Interviewer: The most distinctive residue here is an aspartate on a helix of the target, an acid with an arginine right beside it and a lysine close by. The target is the SUI1 domain-containing protein from a Marinimicrobia bacterium, and the binder is an antibody Fv with a heavy chain, HC, and a light chain, LC. Each chain is numbered sequentially from its first residue.

Target: MEEIPNREQNLRIHLDRKVGGKVLTVIRGYRGTSERLKELGKYLRSSCSTGGSVKNNEILIQGNFREKVRDLLQTKGYQAKLSGG

Starting HC and LC: VH: EVQLQESGPSLVKPSQTLSLTCSVTGDSVSDSHWSWIRKFPGNKLEYMGYISYDGGAKYHPSLKSRISITRDTSKNQYYLQLNSVTTEDTATYYCAREPSSYWGQGTSVTVSS VL: DIVLTQSPATLSVTPGDSVSLSCRASQSIEFHLHWYQQKSHESPRLLIKYARLLASGIPSRFSGSGSGTDFTLSINSVETEDFGMYFCQQDYSSPSTFGGGTKLEIK

This is the structural model for those sequences.
């Protein structure tokens, strides 16, 4: 069993400041395959009209899109909470 | 809290350039996408375009030849320039943060000779 | 461009009535549909995000439903402060577009 239902995921959405002053929206806590996480990451960055990446089991979205990402994830059935500042 | 406020002329002559400023407090123009939206007489809304967190801009195709959206991060402001205006550009202009949860109060612009 | 068609154009009701406003998209926008209220001399106010999520500070008498092409904003027991214009917006496909609006007015 490598995948769990979206409603059983407990995602945390952070705002991180990178070296060089850029701000990232970071989604942590995913349990599942790397392929599914990359698909979700592609969806989120496309929906936010921005760039990003997936690494270390985290989705990185360039810019401050914490609220939009939470709403998108919740609409797709994930449990998603804003964490940190 | 995030606040946006439009400023600029209320009257512009046809063929001139409309220039508006959005002043932002409570957030940084370098962190999000920032848009211009206008409302025509008759209650029609048009999404004009936005400036992205990294300074690139994207425009409604119908406006692309005459619109420019720019920013000044040191003043925390972003700007609309609309060239070659006609009376059809008469509208209330709003600035807004993406996602569109925060709007300025709007500024009414009349294009008339 | 994705066209959003709102109906009816005008809806006249008495406070206390329950109403539904329609927004139809010319092609599927999945759930990427947002609802706004705009009263005279005010900026638009976000009511519903992504078809069904209630925006912060919005009373629970407002709700949204639908997906794909057909969307509904419902107001349970209209209050006097609810009269004004209502717009839907899609941000599924560029350019983002708005519906033509529904005017909710007192009977």
């Amino acid at each position: 069993m490598e995948e769990i239902p979206n409603r059983e995921q407990n995602l945390r959405i952070h705002l991180d400041r990178k070296v060089g002053g850029k701000v990232l929206t970071v989604i942590r806590g995913y349990r599942g395959t790397s392929e599914r996480l990359k698909e979700l990451g592609k969806y989120l960055r496309s929906s936010c009209s921005t760039g990003g990446s997936v690494k270390n089991n985290e989705i990185l979205i360039q810019g401050n899109f914490r609220e939009k990402v939470r709403d998108l994830l919740q609409t797709k059935g994930y449990q998603a909470k804003l964490s940190g500042g | 809290e995030v606040q946006l406020q439009e400023s600029g002329p209320s009257l512009v002559k046809p063929s001139q350039t409309l220039s508006l400023t959005c002043s932002v407090t409570g957030d940084s123009v370098s962190d999000s996408h920032w848009s211009w939206i206008r409302k025509f007489p008759g209650n029609k809304l048009e999404y004009m375009g936005y400036i992205s967190y990294d300074g690139g801009a994207k425009y409604h195709p119908s406006l692309k030849s005459r619109i420019s959206i720019t920013r000044d991060t040191s003043k925390n402001q972003y700007y609309l320039q609309l060239n070659s205006v006609t009376t059809e550009d008469t509208a209330t202009y709003y600035c807004a943060r993406e996602p569109s949860s925060y709007w300025g109060q709007g500024t009414s612009v009349t294009v008339s000779s | 461009d994705i066209v959003l068609t709102q109906s009816p154009a005008t809806l006249s009701v008495t406070p206390g009535d329950s109403v539904s406003l329609s927004c139809r998209a010319s092609q599927s926008i999945e759930f990427h549909l947002h609802w706004y209220q705009q009263k005279s001399h005010e900026s638009p106010r976000l009511l519903i995000k992504y078809a069904r999520l209630l925006a912060s500070g919005i009373p629970s008498r407002f709700s949204g439903s639908g997906s794909g092409t057909d969307f509904t904003l419902s107001i349970n027991s209209v209050e006097t402060e609810d009269f004004g214009m209502y717009f839907c917006q899609q941000d599924y496909s560029s350019p983002s577009t708005f519906g033509g609006g529904t005017k909710l007015e007192i009977k």

Which contacts does the starting model show, and where do the outcomes come from?

Designer: The aspartate is target Asp71. Lys49 of LC forms a salt bridge with it, despite sitting near target Arg70, and LC Tyr50 and Leu53 pack against it. LC His32 hydrogen-bonds to target Tyr43. On the HC side, His33 hydrogen-bonds to the backbone of target Cys48 and Ser49, while Tyr53 meets target Thr50 and Gln62. The structures are computer models, and the effect of every mutation is determined computationally, from interface scores, not by experiment.

Interviewer: The first candidate combines HC S32N/Y50N with LC F31L, so it touches CDR-H1, CDR-H2 and CDR-L1. How does it fare?

Designer: It ranks worse than the parent sequence, which stays unchanged. LC Phe31 packs on target Thr75 and Lys76; Leu31 keeps only Thr75. HC Tyr50 grazes target Ser49, and Asn50 loses even that. HC His33 also drops its hydrogen bonds to the Cys48 and Ser49 backbone. Losing two aromatic rings may contribute, but the three mutations can't be separated.

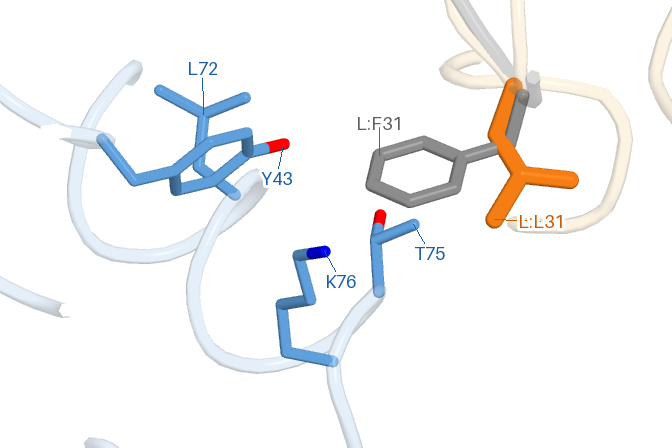
LC F31L near target Tyr43, Leu72, Thr75 and Lys76, with the old side chain gray, the new one orange and the target blue. Here and below, any dashes link polar atoms that lie close in one sampled model; a bond that most other predictions lack is treated as absent in the text.

Interviewer: Next is HC H33W with LC Y50S/R52H, in CDR-H1 and CDR-L2.

Designer: This candidate is predicted to weaken binding by a wide margin, so the parent sequence stands. HC His33 hydrogen-bonds to the backbone of target Cys48 and Ser49 and packs on Ser49 and Phe65. LC Tyr50 covers target Asp71, Leu72 and Thr75, and LC Arg52 hydrogen-bonds to the Thr75 backbone. The model can't place the new side chains reliably. One inference is that Ser50 is too small to replace a tyrosine's contact area, though no mutation is isolated.

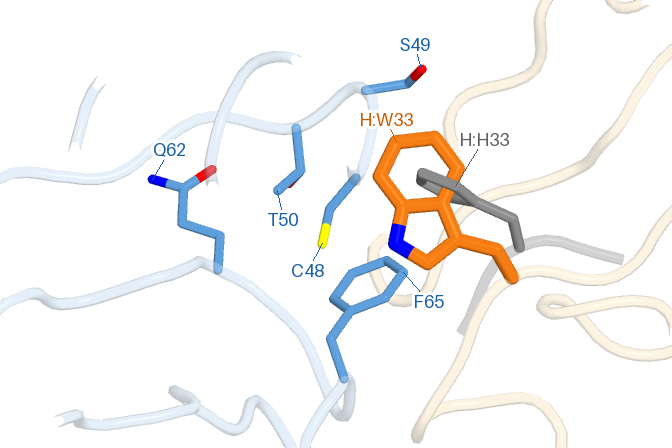
HC H33W near target Cys48, Ser49, Thr50, Gln62 and Phe65.

Interviewer: What about HC Y50R alone, in CDR-H2?

Designer: The calculation disfavors it, and Tyr50 stays. Tyr50 only grazes target Ser49, whereas Arg50 hydrogen-bonds to it. On contacts alone that looks like a gain, so they don't explain the result.

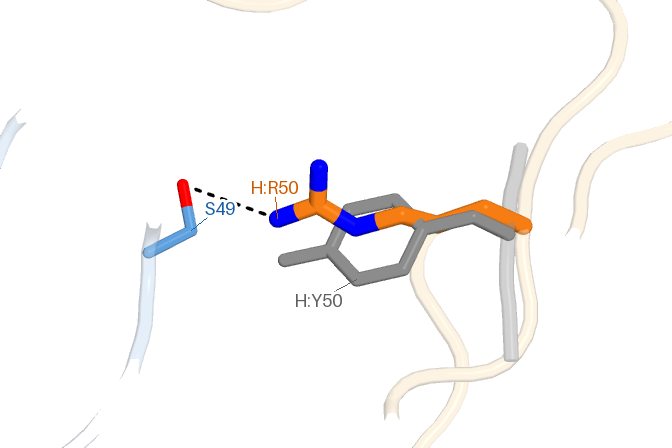
HC Y50R beside target Ser49.

Interviewer: And LC F31W, a single mutation in CDR-L1?

Designer: It scores below the parent sequence and isn't kept. Phe31 packs on target Thr75 and Lys76; Trp31 packs on Tyr43 and Thr75 instead. Meanwhile HC His33 no longer packs on Ser49. A bulkier ring may fit less comfortably here, but that is only an inference.

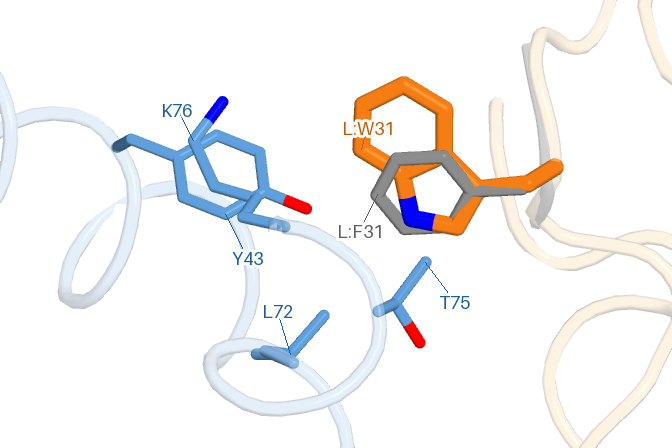
LC F31W near target Tyr43, Leu72, Thr75 and Lys76.

Interviewer: One position along, LC H32L swaps a polar ring for an aliphatic chain.

Designer: That is predicted to impair binding severely, and His32 is retained. His32 both packs on target Tyr43 and hydrogen-bonds to it. Leucine's side chain can't hydrogen-bond, which probably matters, although the variant's pose is too uncertain to show what replaces the contact.

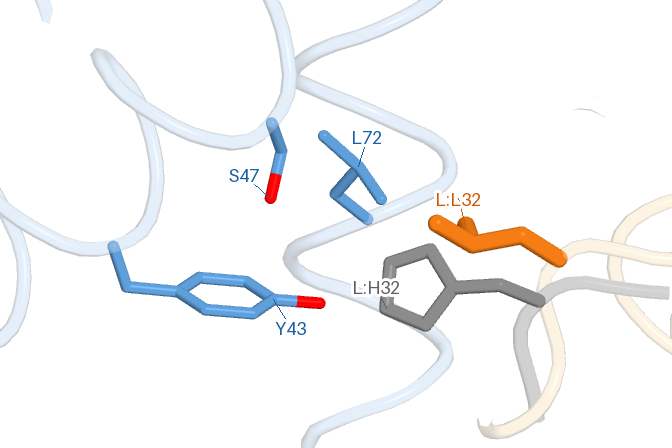
LC H32L near target Tyr43, Ser47 and Leu72.

Interviewer: Now HC E98L, in CDR-H3, together with LC F31V.

Designer: This candidate ranks better, and both mutations are carried into the parent sequence. Val31 keeps the packing on target Thr75 but gives up Lys76, and LC Leu53 now reaches Thr75 too. Against that, HC Pro99 leaves target Lys68 and LC Arg52 loses its hydrogen bond to the Thr75 backbone. HC residue 98 has no steady target contact before or after. The contacts don't settle which mutation helps.

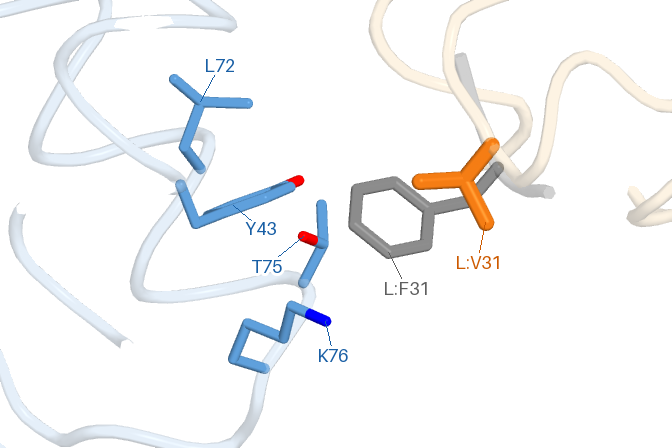
LC F31V near target Tyr43, Leu72, Thr75 and Lys76.

Interviewer: On that new parent, HC S32G/Y53N/R97S changes all three heavy-chain loops.

Designer: It ranks worse and is dropped. Tyr53 packs on target Gln62 and Gly63 and hydrogen-bonds to Gln62. Asn53 hydrogen-bonds to Thr50 and to the Gln62 backbone, but without the packing. Arg97 merely grazes target Glu67, and Ser97 has no steady contact. Gly32 keeps a slight touch on target Phe65 but not on Asn64. The lost tyrosine ring is a plausible cost, though the changes come as a set.

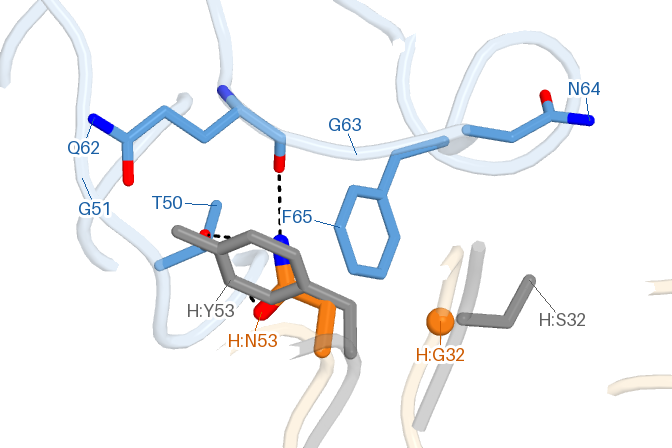
HC Y53N and S32G near target Thr50, Gly51, Gln62, Gly63, Asn64 and Phe65.

Interviewer: LC K49E is a single change, at the framework residue facing Asp71.

Designer: It is predicted to weaken binding greatly, so Lys49 remains. Lysine forms a salt bridge with target Asp71 and packs on it. Glutamate would set a negative charge against a negative charge, the likely reason for the drop, even though its own pose isn't reliable.

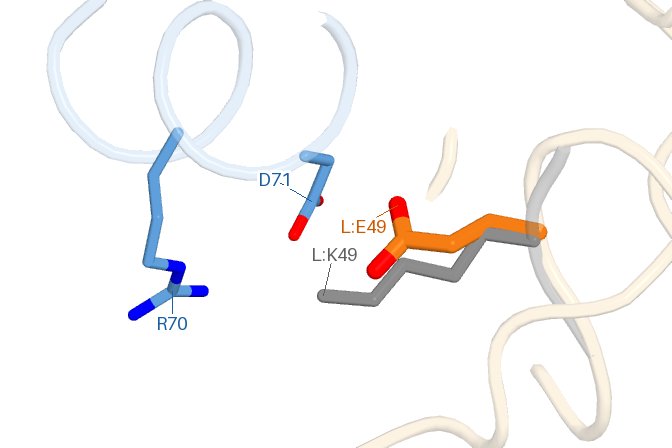
LC K49E, laid onto the earlier design's pose, near target Arg70 and Asp71.

Interviewer: How does HC S32G with LC V31H/S96Y do?

Designer: Far worse than the parent sequence, which doesn't change. His31 still packs on target Thr75, Gly32 still grazes Asn64 and Phe65, and Tyr96 adds a light touch on Ser49. Elsewhere HC Asp31 gives up its salt bridge with target Arg17 and its packing on Val23, and packs on Asn64 instead, while LC Leu53 leaves Thr75. Those losses may matter, but they can't be assigned to one mutation.

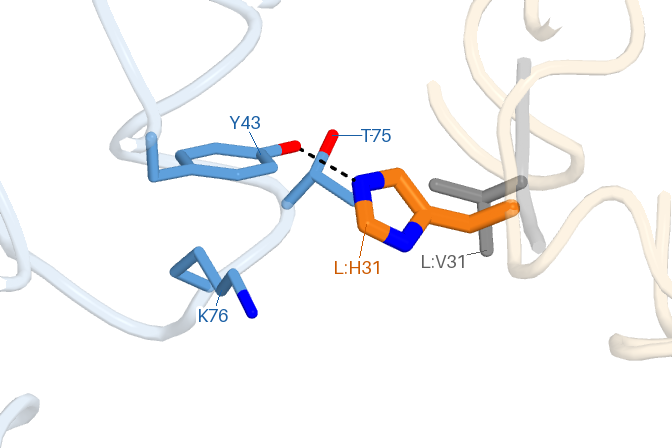
LC V31H near target Tyr43, Thr75 and Lys76.

Interviewer: Then HC Y50S with LC H32N?

Designer: The calculation strongly disfavors the pair, and neither is kept. Asn32 hydrogen-bonds to target Tyr43 and Ser47 but lacks histidine's packing on Tyr43, and Ser50 has no steady contact. The whole pose shifts. LC Glu30 gains a salt bridge with target Lys76 and packing on Tyr43, and the LC Tyr50 backbone hydrogen-bonds to Thr75, yet HC Asp31 loses its contacts with Arg17, Val23 and Asn64. New polar contacts apparently don't make up for the old arrangement.

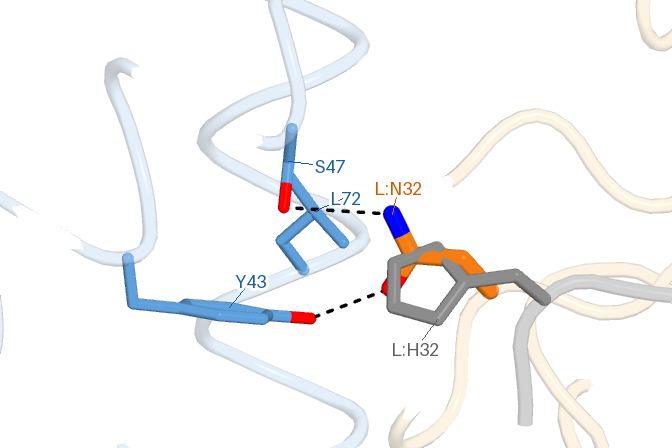
LC H32N near target Tyr43, Ser47 and Leu72.

Interviewer: The next candidate is HC D31H/H33W with LC L53N.

Designer: It scores far below the parent sequence and is set aside. Asp31 has a salt bridge with target Arg17, packs on Val23 and pairs through its backbone with the Asn64 backbone. His33 holds the Cys48 and Ser49 backbone, and LC Leu53 packs on Asp71 and Thr75. None of the replacements has a dependable pose. Removing Asp31's negative charge near Arg17 may hurt, but three changes are entangled.

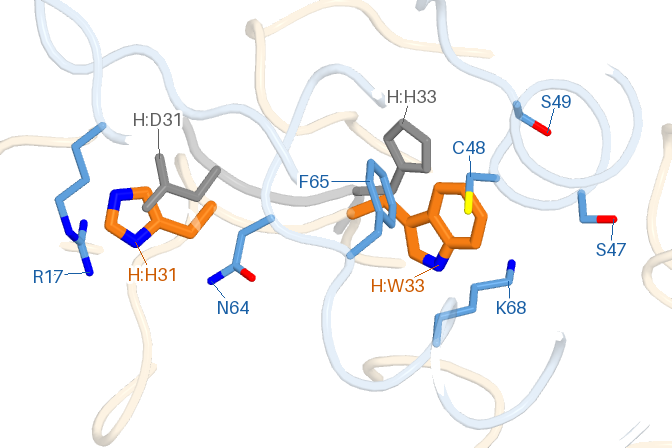
HC H33W and D31H near target Arg17, Ser47, Cys48, Ser49, Asn64, Phe65 and Lys68.

Interviewer: What of HC H33V with LC R52K?

Designer: Binding is predicted to be much weaker, and the parent sequence holds. Val33 has no steady target contact, so His33's hydrogen bonds and its packing on target Ser49 and Phe65 disappear. Lys52 grazes Thr75, where Arg52 grazed both Gln74 and Thr75. LC His32 also loses target Tyr43. Valine's nonpolar side chain can't replace the hydrogen bonds, a likely but not isolated cause.

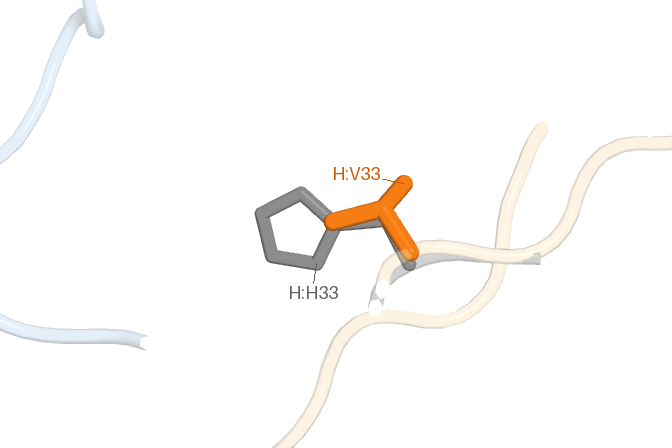
HC H33V with the old binder laid onto the new pose, where no target residue is close enough to be drawn.

Interviewer: HC S32R/Y53M and LC V31I come together next.

Designer: The trio ranks worse and goes no further. Arg32 gains a salt bridge with target Glu67 plus a hydrogen bond to the Asn64 backbone and packing on Asn64. Met53 packs on Thr50, Gln62, Gly63 and Phe65 but loses tyrosine's hydrogen bond to Gln62. Ile31 still packs on Thr75. However, LC His32 loses both its contacts with target Tyr43, which may outweigh the gains.

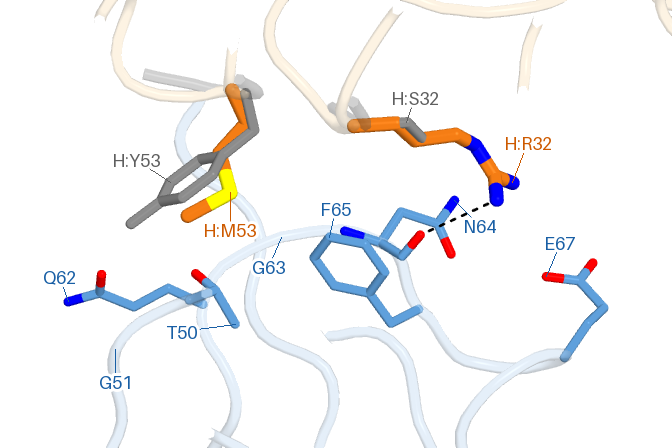
HC Y53M and S32R near target Thr50, Gly51, Gln62, Gly63, Asn64, Phe65 and Glu67.

Interviewer: And LC S94K alone, in CDR-L3?

Designer: It is predicted to improve binding, and Lys94 joins the parent sequence. Ser94 has no steady target contact, and Lys94 only brushes target Ser49. LC Leu53 even stops packing on Thr75, so the contacts don't account for the gain.

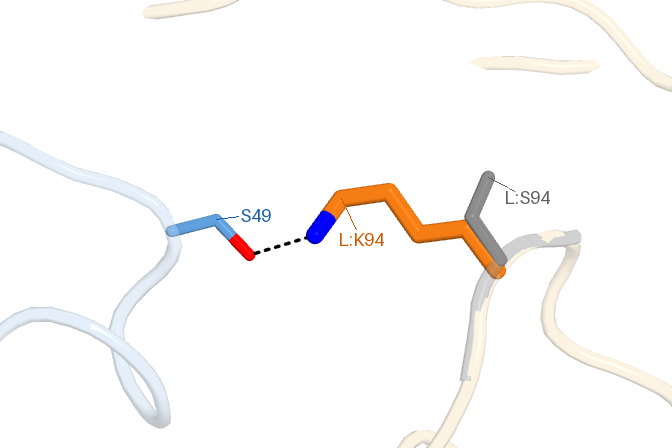
LC S94K near target Ser49.

Interviewer: Back at the framework position, LC K49R preserves the positive charge.

Designer: Even so, it ranks worse, and lysine stays. Arg49 keeps the salt bridge and packing with target Asp71, and the same like-charge closeness to Arg70. The one listed loss is elsewhere, where LC His32 stops packing on target Tyr43. Why the swap causes that isn't clear.

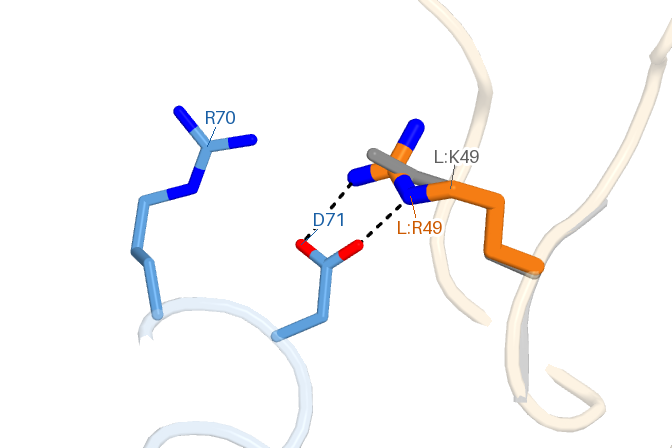
LC K49R near target Arg70 and Asp71.

Interviewer: How about HC S32N/K58N with LC R52F?

Designer: The combination is favored by the calculation, and all three mutations enter the parent sequence. Ser32 only grazes target Asn64 and Phe65; Asn32 hydrogen-bonds to the Asn64 backbone and packs on Phe65. Phe52 packs on target Thr75, which Arg52 merely grazed. HC residue 58 has no steady contact either way. Firmer contacts at 32 and 52 fit the gain, but their shares are unknown.

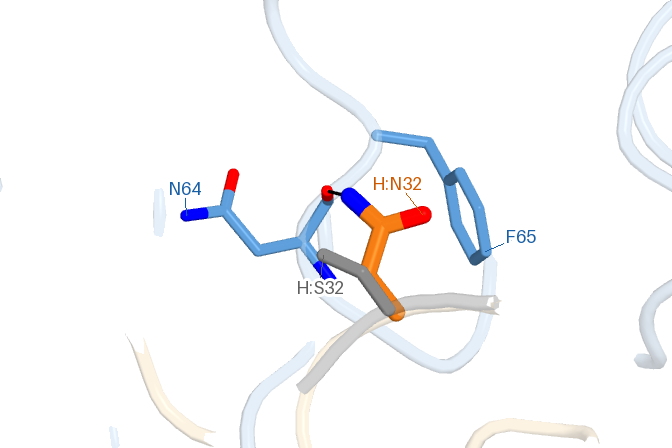
HC S32N near target Asn64 and Phe65.

Interviewer: And HC Y50W/Y53A with LC Y50K?

Designer: It ranks far worse, leaving the parent sequence as it is. HC Tyr53 packs on target Thr50 and Gln62 and hydrogen-bonds to Gln62; LC Tyr50 packs on Asp71, Leu72 and Thr75. No replacement can be placed dependably. Alanine is too small to do Tyr53's job, a probable part of the loss, but the three can't be told apart.

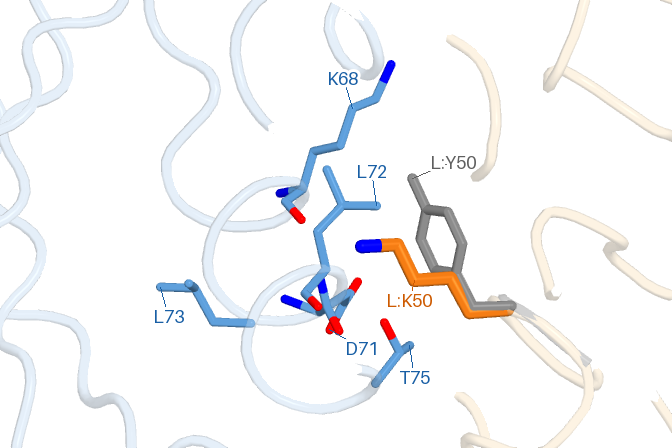
LC Y50K, laid onto the earlier design's pose, near target Lys68, Asp71, Leu72, Leu73 and Thr75.

Interviewer: So which sequence comes out on top overall?

Designer: The current parent sequence, with HC S32N/K58N/E98L and LC F31V/R52F/S94K. It ranks far better than the start, and the model places its interface with confidence.

Final HC and LC: VH: EVQLQESGPSLVKPSQTLSLTCSVTGDSVSDNHWSWIRKFPGNKLEYMGYISYDGGANYHPSLKSRISITRDTSKNQYYLQLNSVTTEDTATYYCARLPSSYWGQGTSVTVSS VL: DIVLTQSPATLSVTPGDSVSLSCRASQSIEVHLHWYQQKSHESPRLLIKYAFLLASGIPSRFSGSGSGTDFTLSINSVETEDFGMYFCQQDYSKPSTFGGGTKLEIK

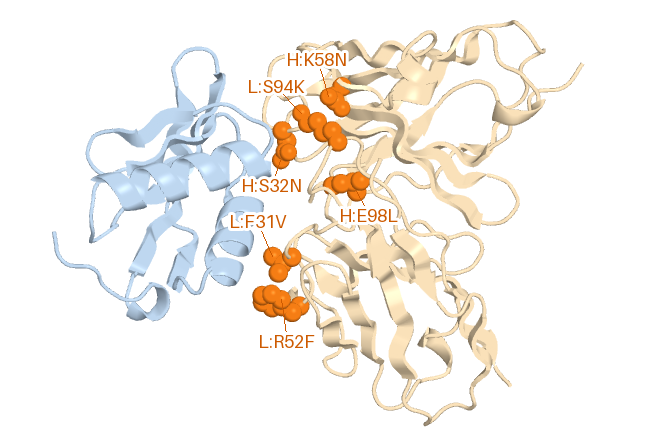
The whole final complex, with the target pale blue, the binder pale orange and the side chains that differ from the start as orange spheres.

Interviewer: What does this target want from a binder?

Designer: The predictions favor a positive charge facing target Asp71, specifically lysine at LC 49: glutamate is far worse, and even arginine loses ground. At LC 32 they favor histidine against target Tyr43. Leucine alone is far worse, and asparagine fails in a pair despite keeping a hydrogen bond.

Interviewer: And around Thr75?

Designer: Modest or nonpolar packing seems to suit it. Valine at LC 31 and phenylalanine at LC 52 both arrive in improved combinations, so their individual credit is open; tryptophan at 31 is worse by itself. Tyrosine at LC 50 and leucine at LC 53 look worth keeping, though their replacements are only tested in groups.

Interviewer: What should the heavy chain offer?

Designer: Histidine at 33 for the target's Cys48 and Ser49 backbone, tyrosine at 53 for Thr50 and Gln62, and aspartate at 31 near Val23 and Asn64. Every replacement there ranks lower, but always in company. Asparagine at 32 can reach Asn64 and Phe65, yet it appears in both a losing and a winning combination. Tyrosine at 50 is favored over arginine despite its slight contact.

Interviewer: And what is best avoided?

Designer: Negative charge facing Asp71, loss of the histidine at Tyr43, and trusting a new hydrogen bond or salt bridge by itself. Several candidates gain one and still rank worse, so the predictions favor keeping the established contacts together.